# Reading a nanobody interface on a YbjN domain-containing protein

The target was a YbjN domain-containing protein from Pseudomonadota: MAIDLAEVSEFNDNALQVVERVVTAAKLQFEWFSSDDIAAEYKGRWGSYQLWFAVRKDVQVMHVSCGLDLHVSEAKFGDLYPLLAKINERLWLGHFDVWHEEGQPNWRHAVVFREGPVPNDQQISEIVGAAIDDCERYFPAFREVLQCGTDPDIALAAAITDTIGEA

The starting binder was a nanobody: QVQLVESGGGLVQPGGSLRLSCAASGFTLSDYVASWVRQAPGEGFEWVSSIFPDGTTYDGDSAKGRFTTSRDDAKNTLYLQMSNLQPEDTGVYYCATADEVTPRFARDSWGQGTQVTVSS

Co-folded model of the target and the binder:
Amino acid sequence: MAIDLAEVSEFNDNALQVVERVVTAAKLQFEWFSSDDIAAEYKGRWGSYQLWFAVRKDVQVMHVSCGLDLHVSEAKFGDLYPLLAKINERLWLGHFDVWHEEGQPNWRHAVVFREGPVPNDQQISEIVGAAIDDCERYFPAFREVLQCGTDPDIALAAAITDTIGEA
Amino acid sequence: QVQLVESGGGLVQPGGSLRLSCAASGFTLSDYVASWVRQAPGEGFEWVSSIFPDGTTYDGDSAKGRFTTSRDDAKNTLYLQMSNLQPEDTGVYYCATADEVTPRFARDSWGQGTQVTVSS
């Protein structure tokens, strides 16, 4: 089944219109970076998280990312990799990564809607919620490993319990 | 119905020992990361220790060398064996579980707590 290129363009626009409705309903500050990008900000427990929604029209894919307000020096990348692996094996939606050039940990997820309807409001809302919830839970583990040299397994165990930030 | 019920708290003199229990019902405890958390009077929560589904344990700084966390899968019960207790260990001790799935879909649980008082 082939999709008309004109229909692909309409699906692309509709996907970001869904995103706009969802971030508006969630009362996030947001702006269009371009016709293909929306950026939003969530002020969380540990700092601000930068959400980014980008659509690739030619392949009908939307990329969602959520950056943590942390910097990883090149000397620390090796320390971070075990933590990433241990967190990611627990996630059923999205995954954490690090942009090596920028030194920033981030949550990433891709949505394919080729040959199908764009994601609806509830589906986008769940993706946004997962991004925020994952960042909120695991930010302290990233901080402990990067800033205190804490053993990744110990940092993870504490973060999963969701109590470090409250103390 | 999912429940975590702590017991075994009480009054003890410095240097003493206590064994806390956390009985889980309505779910299989070993499917979750199970943790001990405490709250001293007027303070926030402090992570004490965790045991993962595979049986591996991790301890916070306050627990190292003095507390041992274990799980009896047949009894669906989490334990905290505390030794050489000091007044700083006074507080309410909670049992908590965290699902190993994405946090948004997780089914986390907390017990009601058991009081531990270490008094000179």

The site had two neighboring parts. In one, the target's Arg90 and Leu91–Leu93 loop lay beside a helix bearing the charged Glu126, Asp133, Asp134 and Arg137, all facing the nanobody's third binding loop, CDR3. In the other, a more hydrophobic stretch including target Ile154, Ala157, Ile160 and Thr161 mainly met CDR1, CDR2 and the framework.

The structures here were modeled, and every effect on binding is a computed estimate that no experiment has tested. Numbering runs sequentially along each chain, without an antibody scheme. Each mutant was made from, and compared with, the best design so far, called the reference.

## CDR3 and the target's loop

Thr102→Gln changed a binder residue that hydrogen-bonded to the backbone of target Arg90 and Leu93. If this mutation was applied, the prediction went, binding would go up. The glutamine lay against target Leu91, Trp92 and Leu93, hydrogen-bonding to the backbone of the latter two and to Asp134. Its longer side chain, with an amide that both donates and accepts hydrogen bonds, probably let it bridge loop and helix. This mutant became the reference.

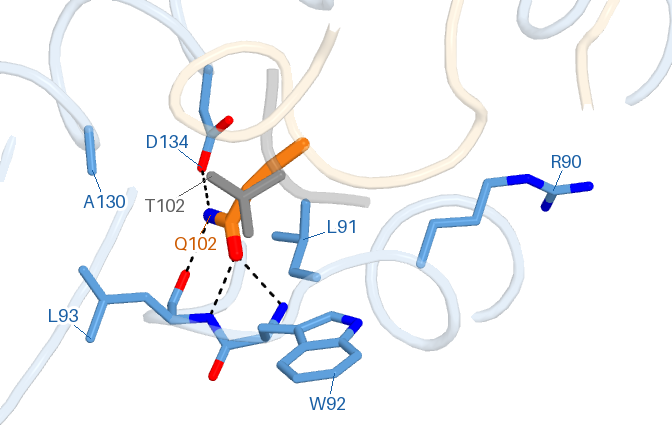
Thr102→Gln, with the old side chain in gray, the new one in orange, and target residues including Trp92, Leu93 and Asp134 in blue. Throughout, dashed lines are the polar contacts of just the one model drawn; only those that persist from model to model count as bonds in the text.

## CDR2 and the flanks of CDR3

Tyr58→Arg + Val101→Tyr replaced a CDR2 ring resting on target Asp153 and Ala157, and a valine touching target Trp92. Predicted binding after the pair was much weaker. No reliable bound arrangement emerged, and neither mutation could be singled out as the cause.

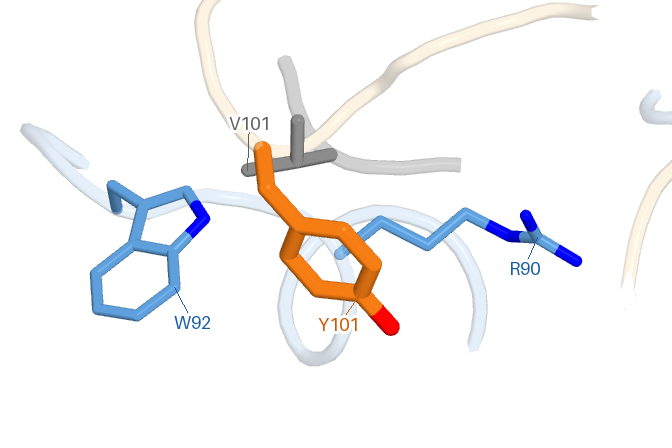
Val101→Tyr beside target Arg90 and Trp92.

Ser109→Val altered a residue at the end of CDR3 that had no consistent contact with the target. Grafting it onto the reference greatly loosened the predicted grip. The nanobody could no longer be placed with confidence, a result the serine's contacts did not explain.

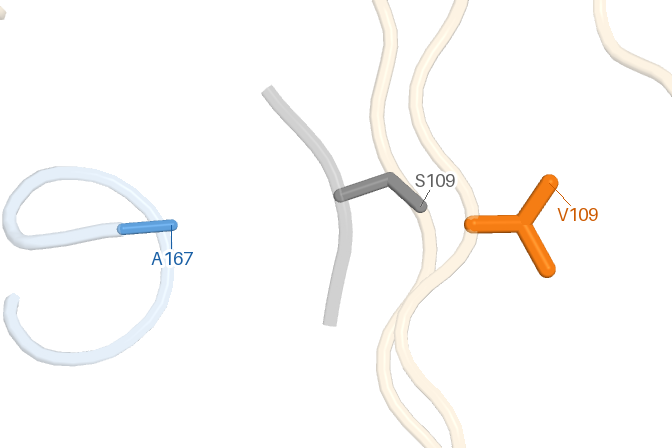
Ser109→Val with target Ala167.

Phe52→Leu + Tyr58→Trp changed two CDR2 rings, the first touching target Ala157 and Ile160, the second Asp153 and Ala157. The predicted call was sharply reduced binding. The tryptophan kept the tyrosine's partners, but the leucine made no lasting contact. Binder Val33 also left target Ile160, and binder Glu100 lost its salt bridge to target Arg90. Leucine may have been too small to stand in for the ring, though it was never tested alone.

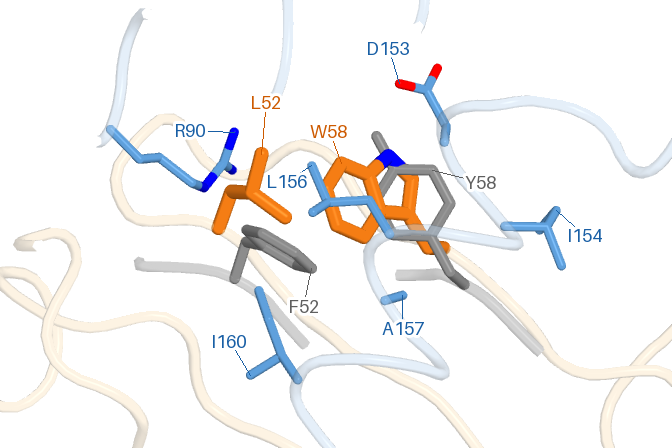
Phe52→Leu + Tyr58→Trp near target Asp153, Ile154, Ala157 and Ile160.

Asp99→Glu lengthened a CDR3 residue that had a backbone hydrogen bond to target Arg137. Against the target, this form was predicted to perform about on a par with the reference. That bond disappeared along with a few nearby contacts, while binder Phe105 gained one with target Trp92. The changes may have roughly balanced, and the mutation was not kept.

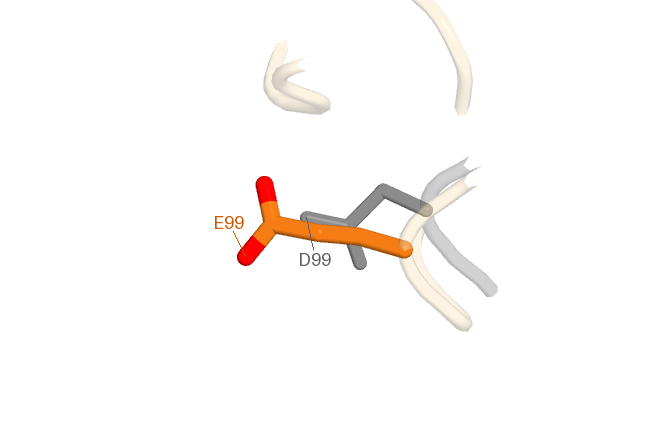
Asp99→Glu, with no target residue close enough to be drawn.

Tyr58→Leu + Ser109→Thr replaced the ring on target Asp153 and Ala157, and the serine that lacked a regular partner. With both, the binder was predicted to hold the target far less firmly, and no dependable complex was found. Threonine branches next to the backbone as valine does, so position 109 may dislike that shape, but losing the ring could also have mattered.

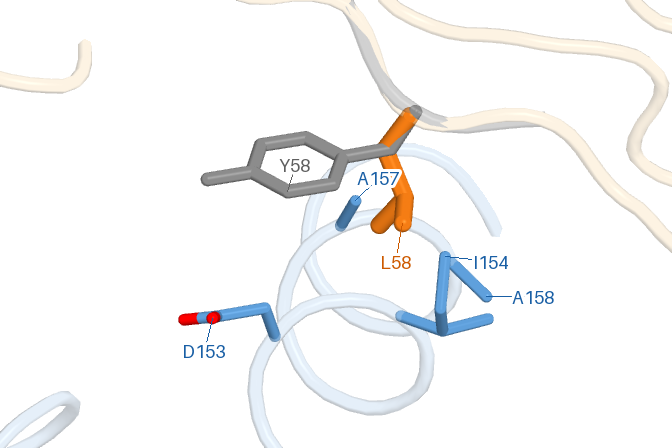
Tyr58→Leu laid onto the reference's pose, near target Asp153, Ile154 and Ala157.

Ser50→Lys put a long, charged side chain where a small CDR2 residue had only grazed target Ala157 and Thr161. If the binder took this mutation, binding was expected to go down steeply. The model offered no convincing placement. Lysine probably lacked room here, and burying its charge would have been costly.

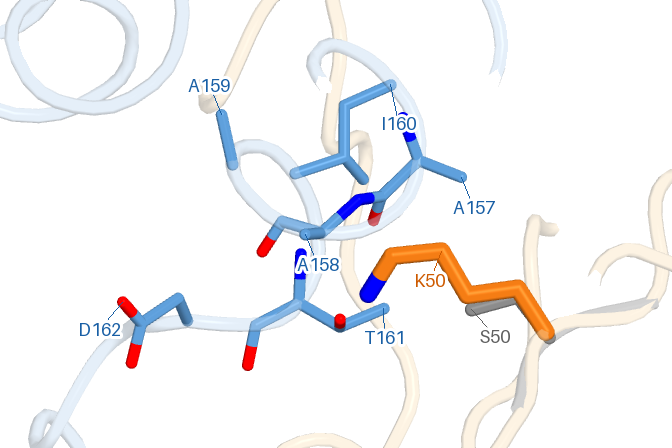
Ser50→Lys laid onto the reference's pose, beside target Ala157 through Asp162.

## The charged helix and the hydrophobic stretch

Arg104→Glu reversed the charge of a CDR3 residue that lay along target Gly129 and Ala130 and formed salt bridges with Glu126 and Asp133. Computed binding after the swap was far weaker, with no trustworthy pose. The likely reason was repulsion, since an acid now stood where a positive charge had paired with the target's acids.

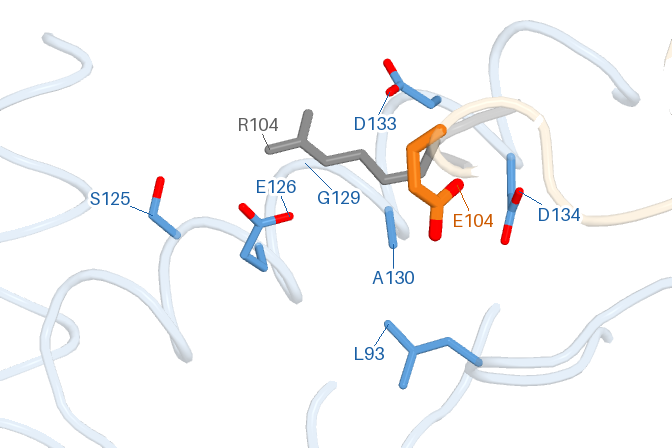
Arg104→Glu with target Glu126, Gly129, Ala130 and Asp133.

Tyr58→Ala + Ala98→Gly trimmed the ring on target Asp153 and Ala157 and removed a methyl group touching target Ile160. Adding them to the reference loosened its modeled grip severely and left its position uncertain. Both removed packing surface, and glycine may also have made CDR3 floppier, but their effects could not be separated.

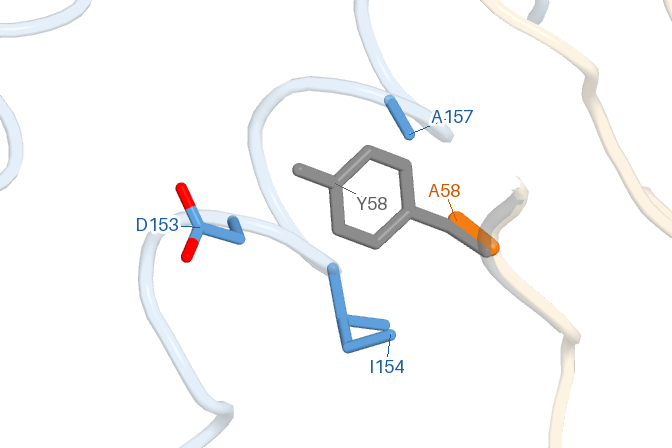
Tyr58→Ala overlaid on the reference's pose, with target Asp153, Ile154 and Ala157.

Pro103→Tyr replaced a CDR3 proline nestled against target Asp133, Asp134 and Arg137. Here the prediction was a large reduction in binding. The tyrosine touched target Trp92 instead of the helix, and binder Gln102 traded its hydrogen bond to that tryptophan's backbone for one to target Arg137. Proline's compact, rigid ring had probably held the loop in register.

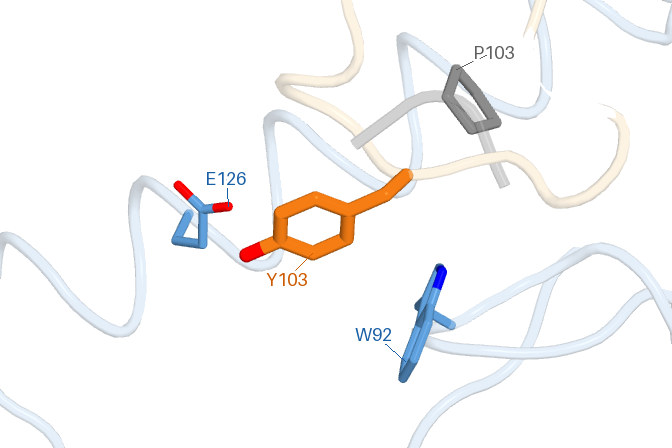
Pro103→Tyr near target Trp92 and Glu126, with the reference binder laid onto the mutant's pose.

Glu100→Leu + Gln102→Val changed the residue salt-bridged to target Arg90 and the glutamine linking the target's loop to Asp134. This form performed far worse than the reference in the prediction, and its placement was unresolved. Neither hydrocarbon side chain could make those polar bonds, a plausible reason for the combined loss.

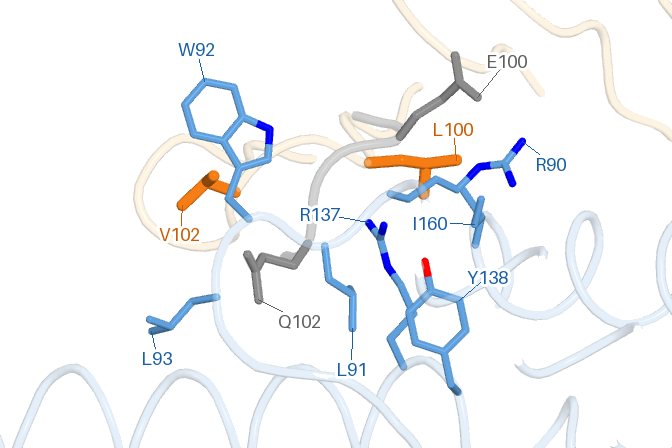
Glu100→Leu + Gln102→Val laid onto the reference's pose, near target Arg90, Trp92, Leu93 and Arg137.

Ser50→Tyr brought a large ring to the position that lightly brushed target Ala157 and Thr161. With it, the binder was expected to hold the target much less firmly. No clear docking emerged. Since neutral tyrosine fared like charged lysine, bulk was the simplest shared explanation.

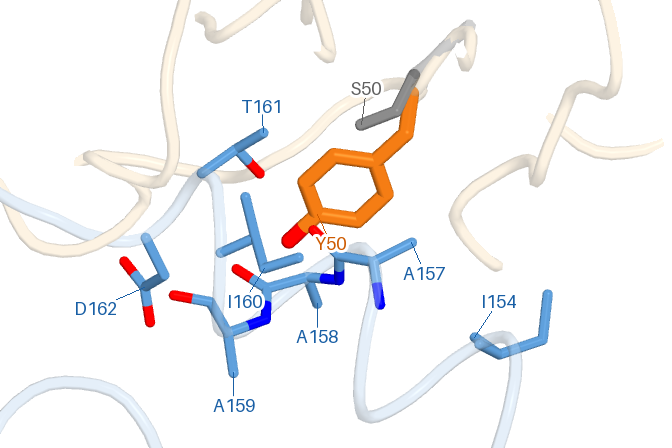
Ser50→Tyr overlaid on the reference's pose, with target Ile154, Ala157, Ile160 and Thr161.

Ser50→Thr + Glu100→Asp added a methyl group to that same serine and shortened the acid paired with target Arg90. If both were applied, binding was predicted to go up. The threonine sat against target Ala157 and hydrogen-bonded to its backbone. The aspartate gave up the salt bridge and only skimmed target Arg90 and Trp92.

Nearby, binder Asp99 switched its backbone hydrogen bond from target Arg137 to Arg90, while binder Gln102 and Arg104 settled against target Asp134 and Asp133, respectively. Threonine may have filled a space too tight for lysine or tyrosine, and aspartate may have let CDR3 reseat, but neither was tested alone. Both joined Gln102 in the new reference.

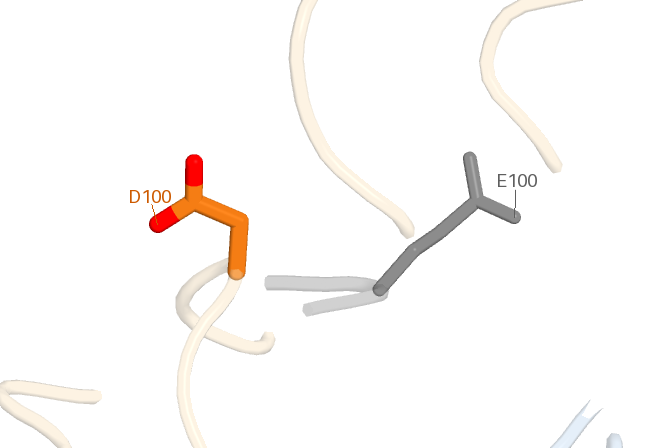
Glu100→Asp, with the earlier binder laid onto the mutant's pose and no target residue near enough to be drawn.

## The middle of CDR3

Gln102→Thr restored the starting residue in place of the glutamine bonded to target Asp134 and the backbone of Arg90, Trp92 and Leu93. Predicted binding after this reversal was much weaker. Threonine made only glancing contact with those residues, which supported the idea that glutamine's reach mattered.

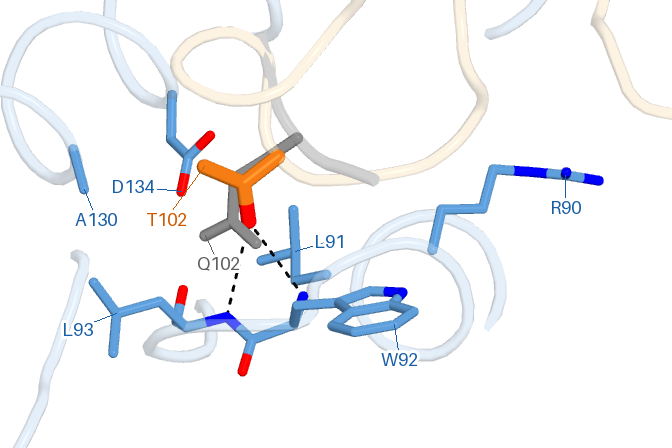
Gln102→Thr among target Arg90, Leu91, Trp92, Leu93 and Asp134.

Val101→Tyr + Gln102→Thr combined the same reversal with a change to the valine on target Trp92. Grafted onto the reference, the pair greatly loosened its computed grip. The tyrosine still touched that tryptophan, but the threonine again scarcely reached the target. The reversal was probably enough to explain the loss, and the ring did not rescue it.

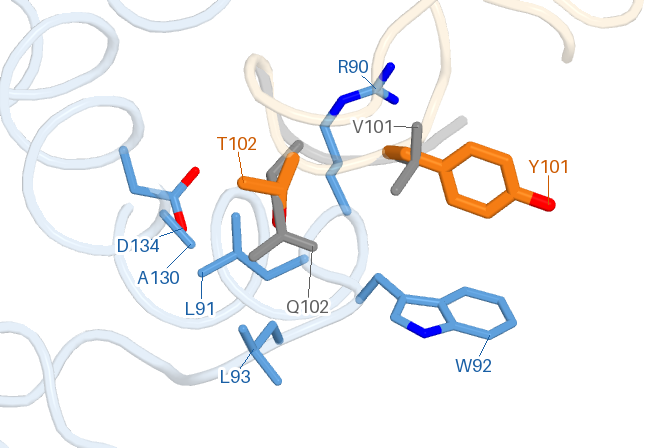
Val101→Tyr + Gln102→Thr with target Arg90, Trp92, Leu93 and Asp134.

Val101→Tyr + Arg107→Phe changed that valine and a CDR3 arginine with no persistent target contact. The prediction called for greatly reduced binding. The tyrosine met target Arg90 and Trp92 and made a backbone hydrogen bond to Arg137, while the phenylalanine found no partner. Binder Asp99 lost its bond to target Arg90, and binder Arg104 its packing against target Asp133. Either mutation could have disturbed the loop's seating.

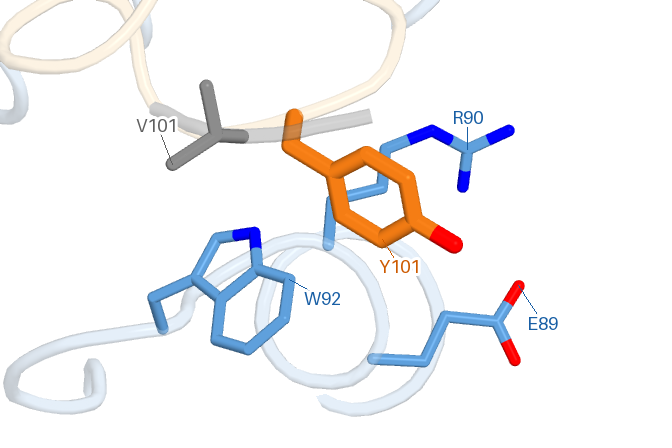
Val101→Tyr beside target Glu89, Arg90 and Trp92.

Val101→Tyr + Arg104→Lys paired the change at target Trp92 with a shorter replacement for the arginine bridging target Glu126 and Asp133. Against the target, this form was predicted to perform far worse than the reference. The lysine touched target Glu126 and Ala130 but made neither salt bridge. The tyrosine stayed on the tryptophan, and binder Phe105 came away from target Leu93. Arginine's broad, forked tip may be needed to span both acids, although the tyrosine could have shared the blame.

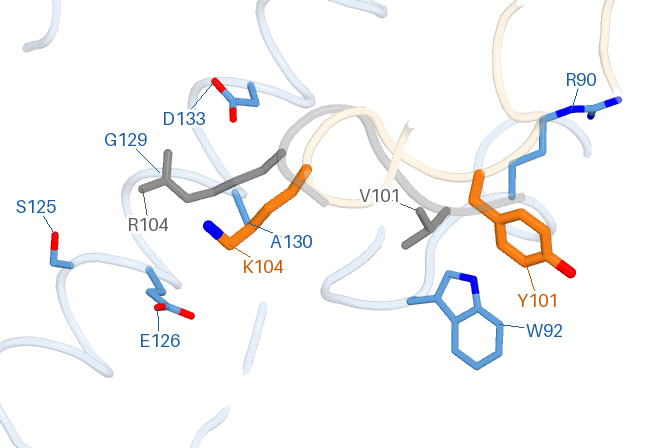
Val101→Tyr + Arg104→Lys with target Arg90, Trp92, Glu126, Ala130 and Asp133.

## The whole interface

The best design carried Ser50→Thr + Glu100→Asp + Thr102→Gln. It was predicted to bind far better than the starting nanobody, with moderate confidence in its modeled interface.

Its sequence was: QVQLVESGGGLVQPGGSLRLSCAASGFTLSDYVASWVRQAPGEGFEWVSTIFPDGTTYDGDSAKGRFTTSRDDAKNTLYLQMSNLQPEDTGVYYCATADDVQPRFARDSWGQGTQVTVSS

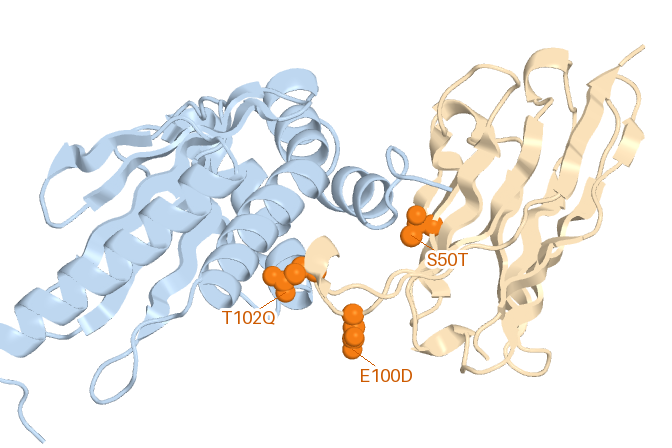
The final complex, with the target in pale blue, the binder in pale orange, and the side chains that differ from the start as orange spheres.

On the charged side of the site, the predictions favored a CDR3 with precisely placed polar groups. That meant glutamine at binder position 102 to link the target's loop to Asp134, proline at 103 against the helix, and arginine at 104 to pair with target Glu126 and Asp133. Binder Val101 and Phe105 covered target Trp92 and Leu93, while a salt bridge from position 100 appeared dispensable.

On the hydrophobic side, they favored a small hydroxyl-bearing residue at binder position 50, with Phe52 and Tyr58 retained around target Ala157, although the evidence for threonine and for both rings came only from paired mutations. Binder Val33, Ser35, Val37, Phe45, Trp47 and Trp110 also lined this surface but were never varied.

The predictions argued against bulk at binder position 50, threonine at 102, tyrosine at 103, an acid at 104 and, less certainly, tyrosine at 101. They also favored leaving Ser109 alone, even though it had no steady hold on the target.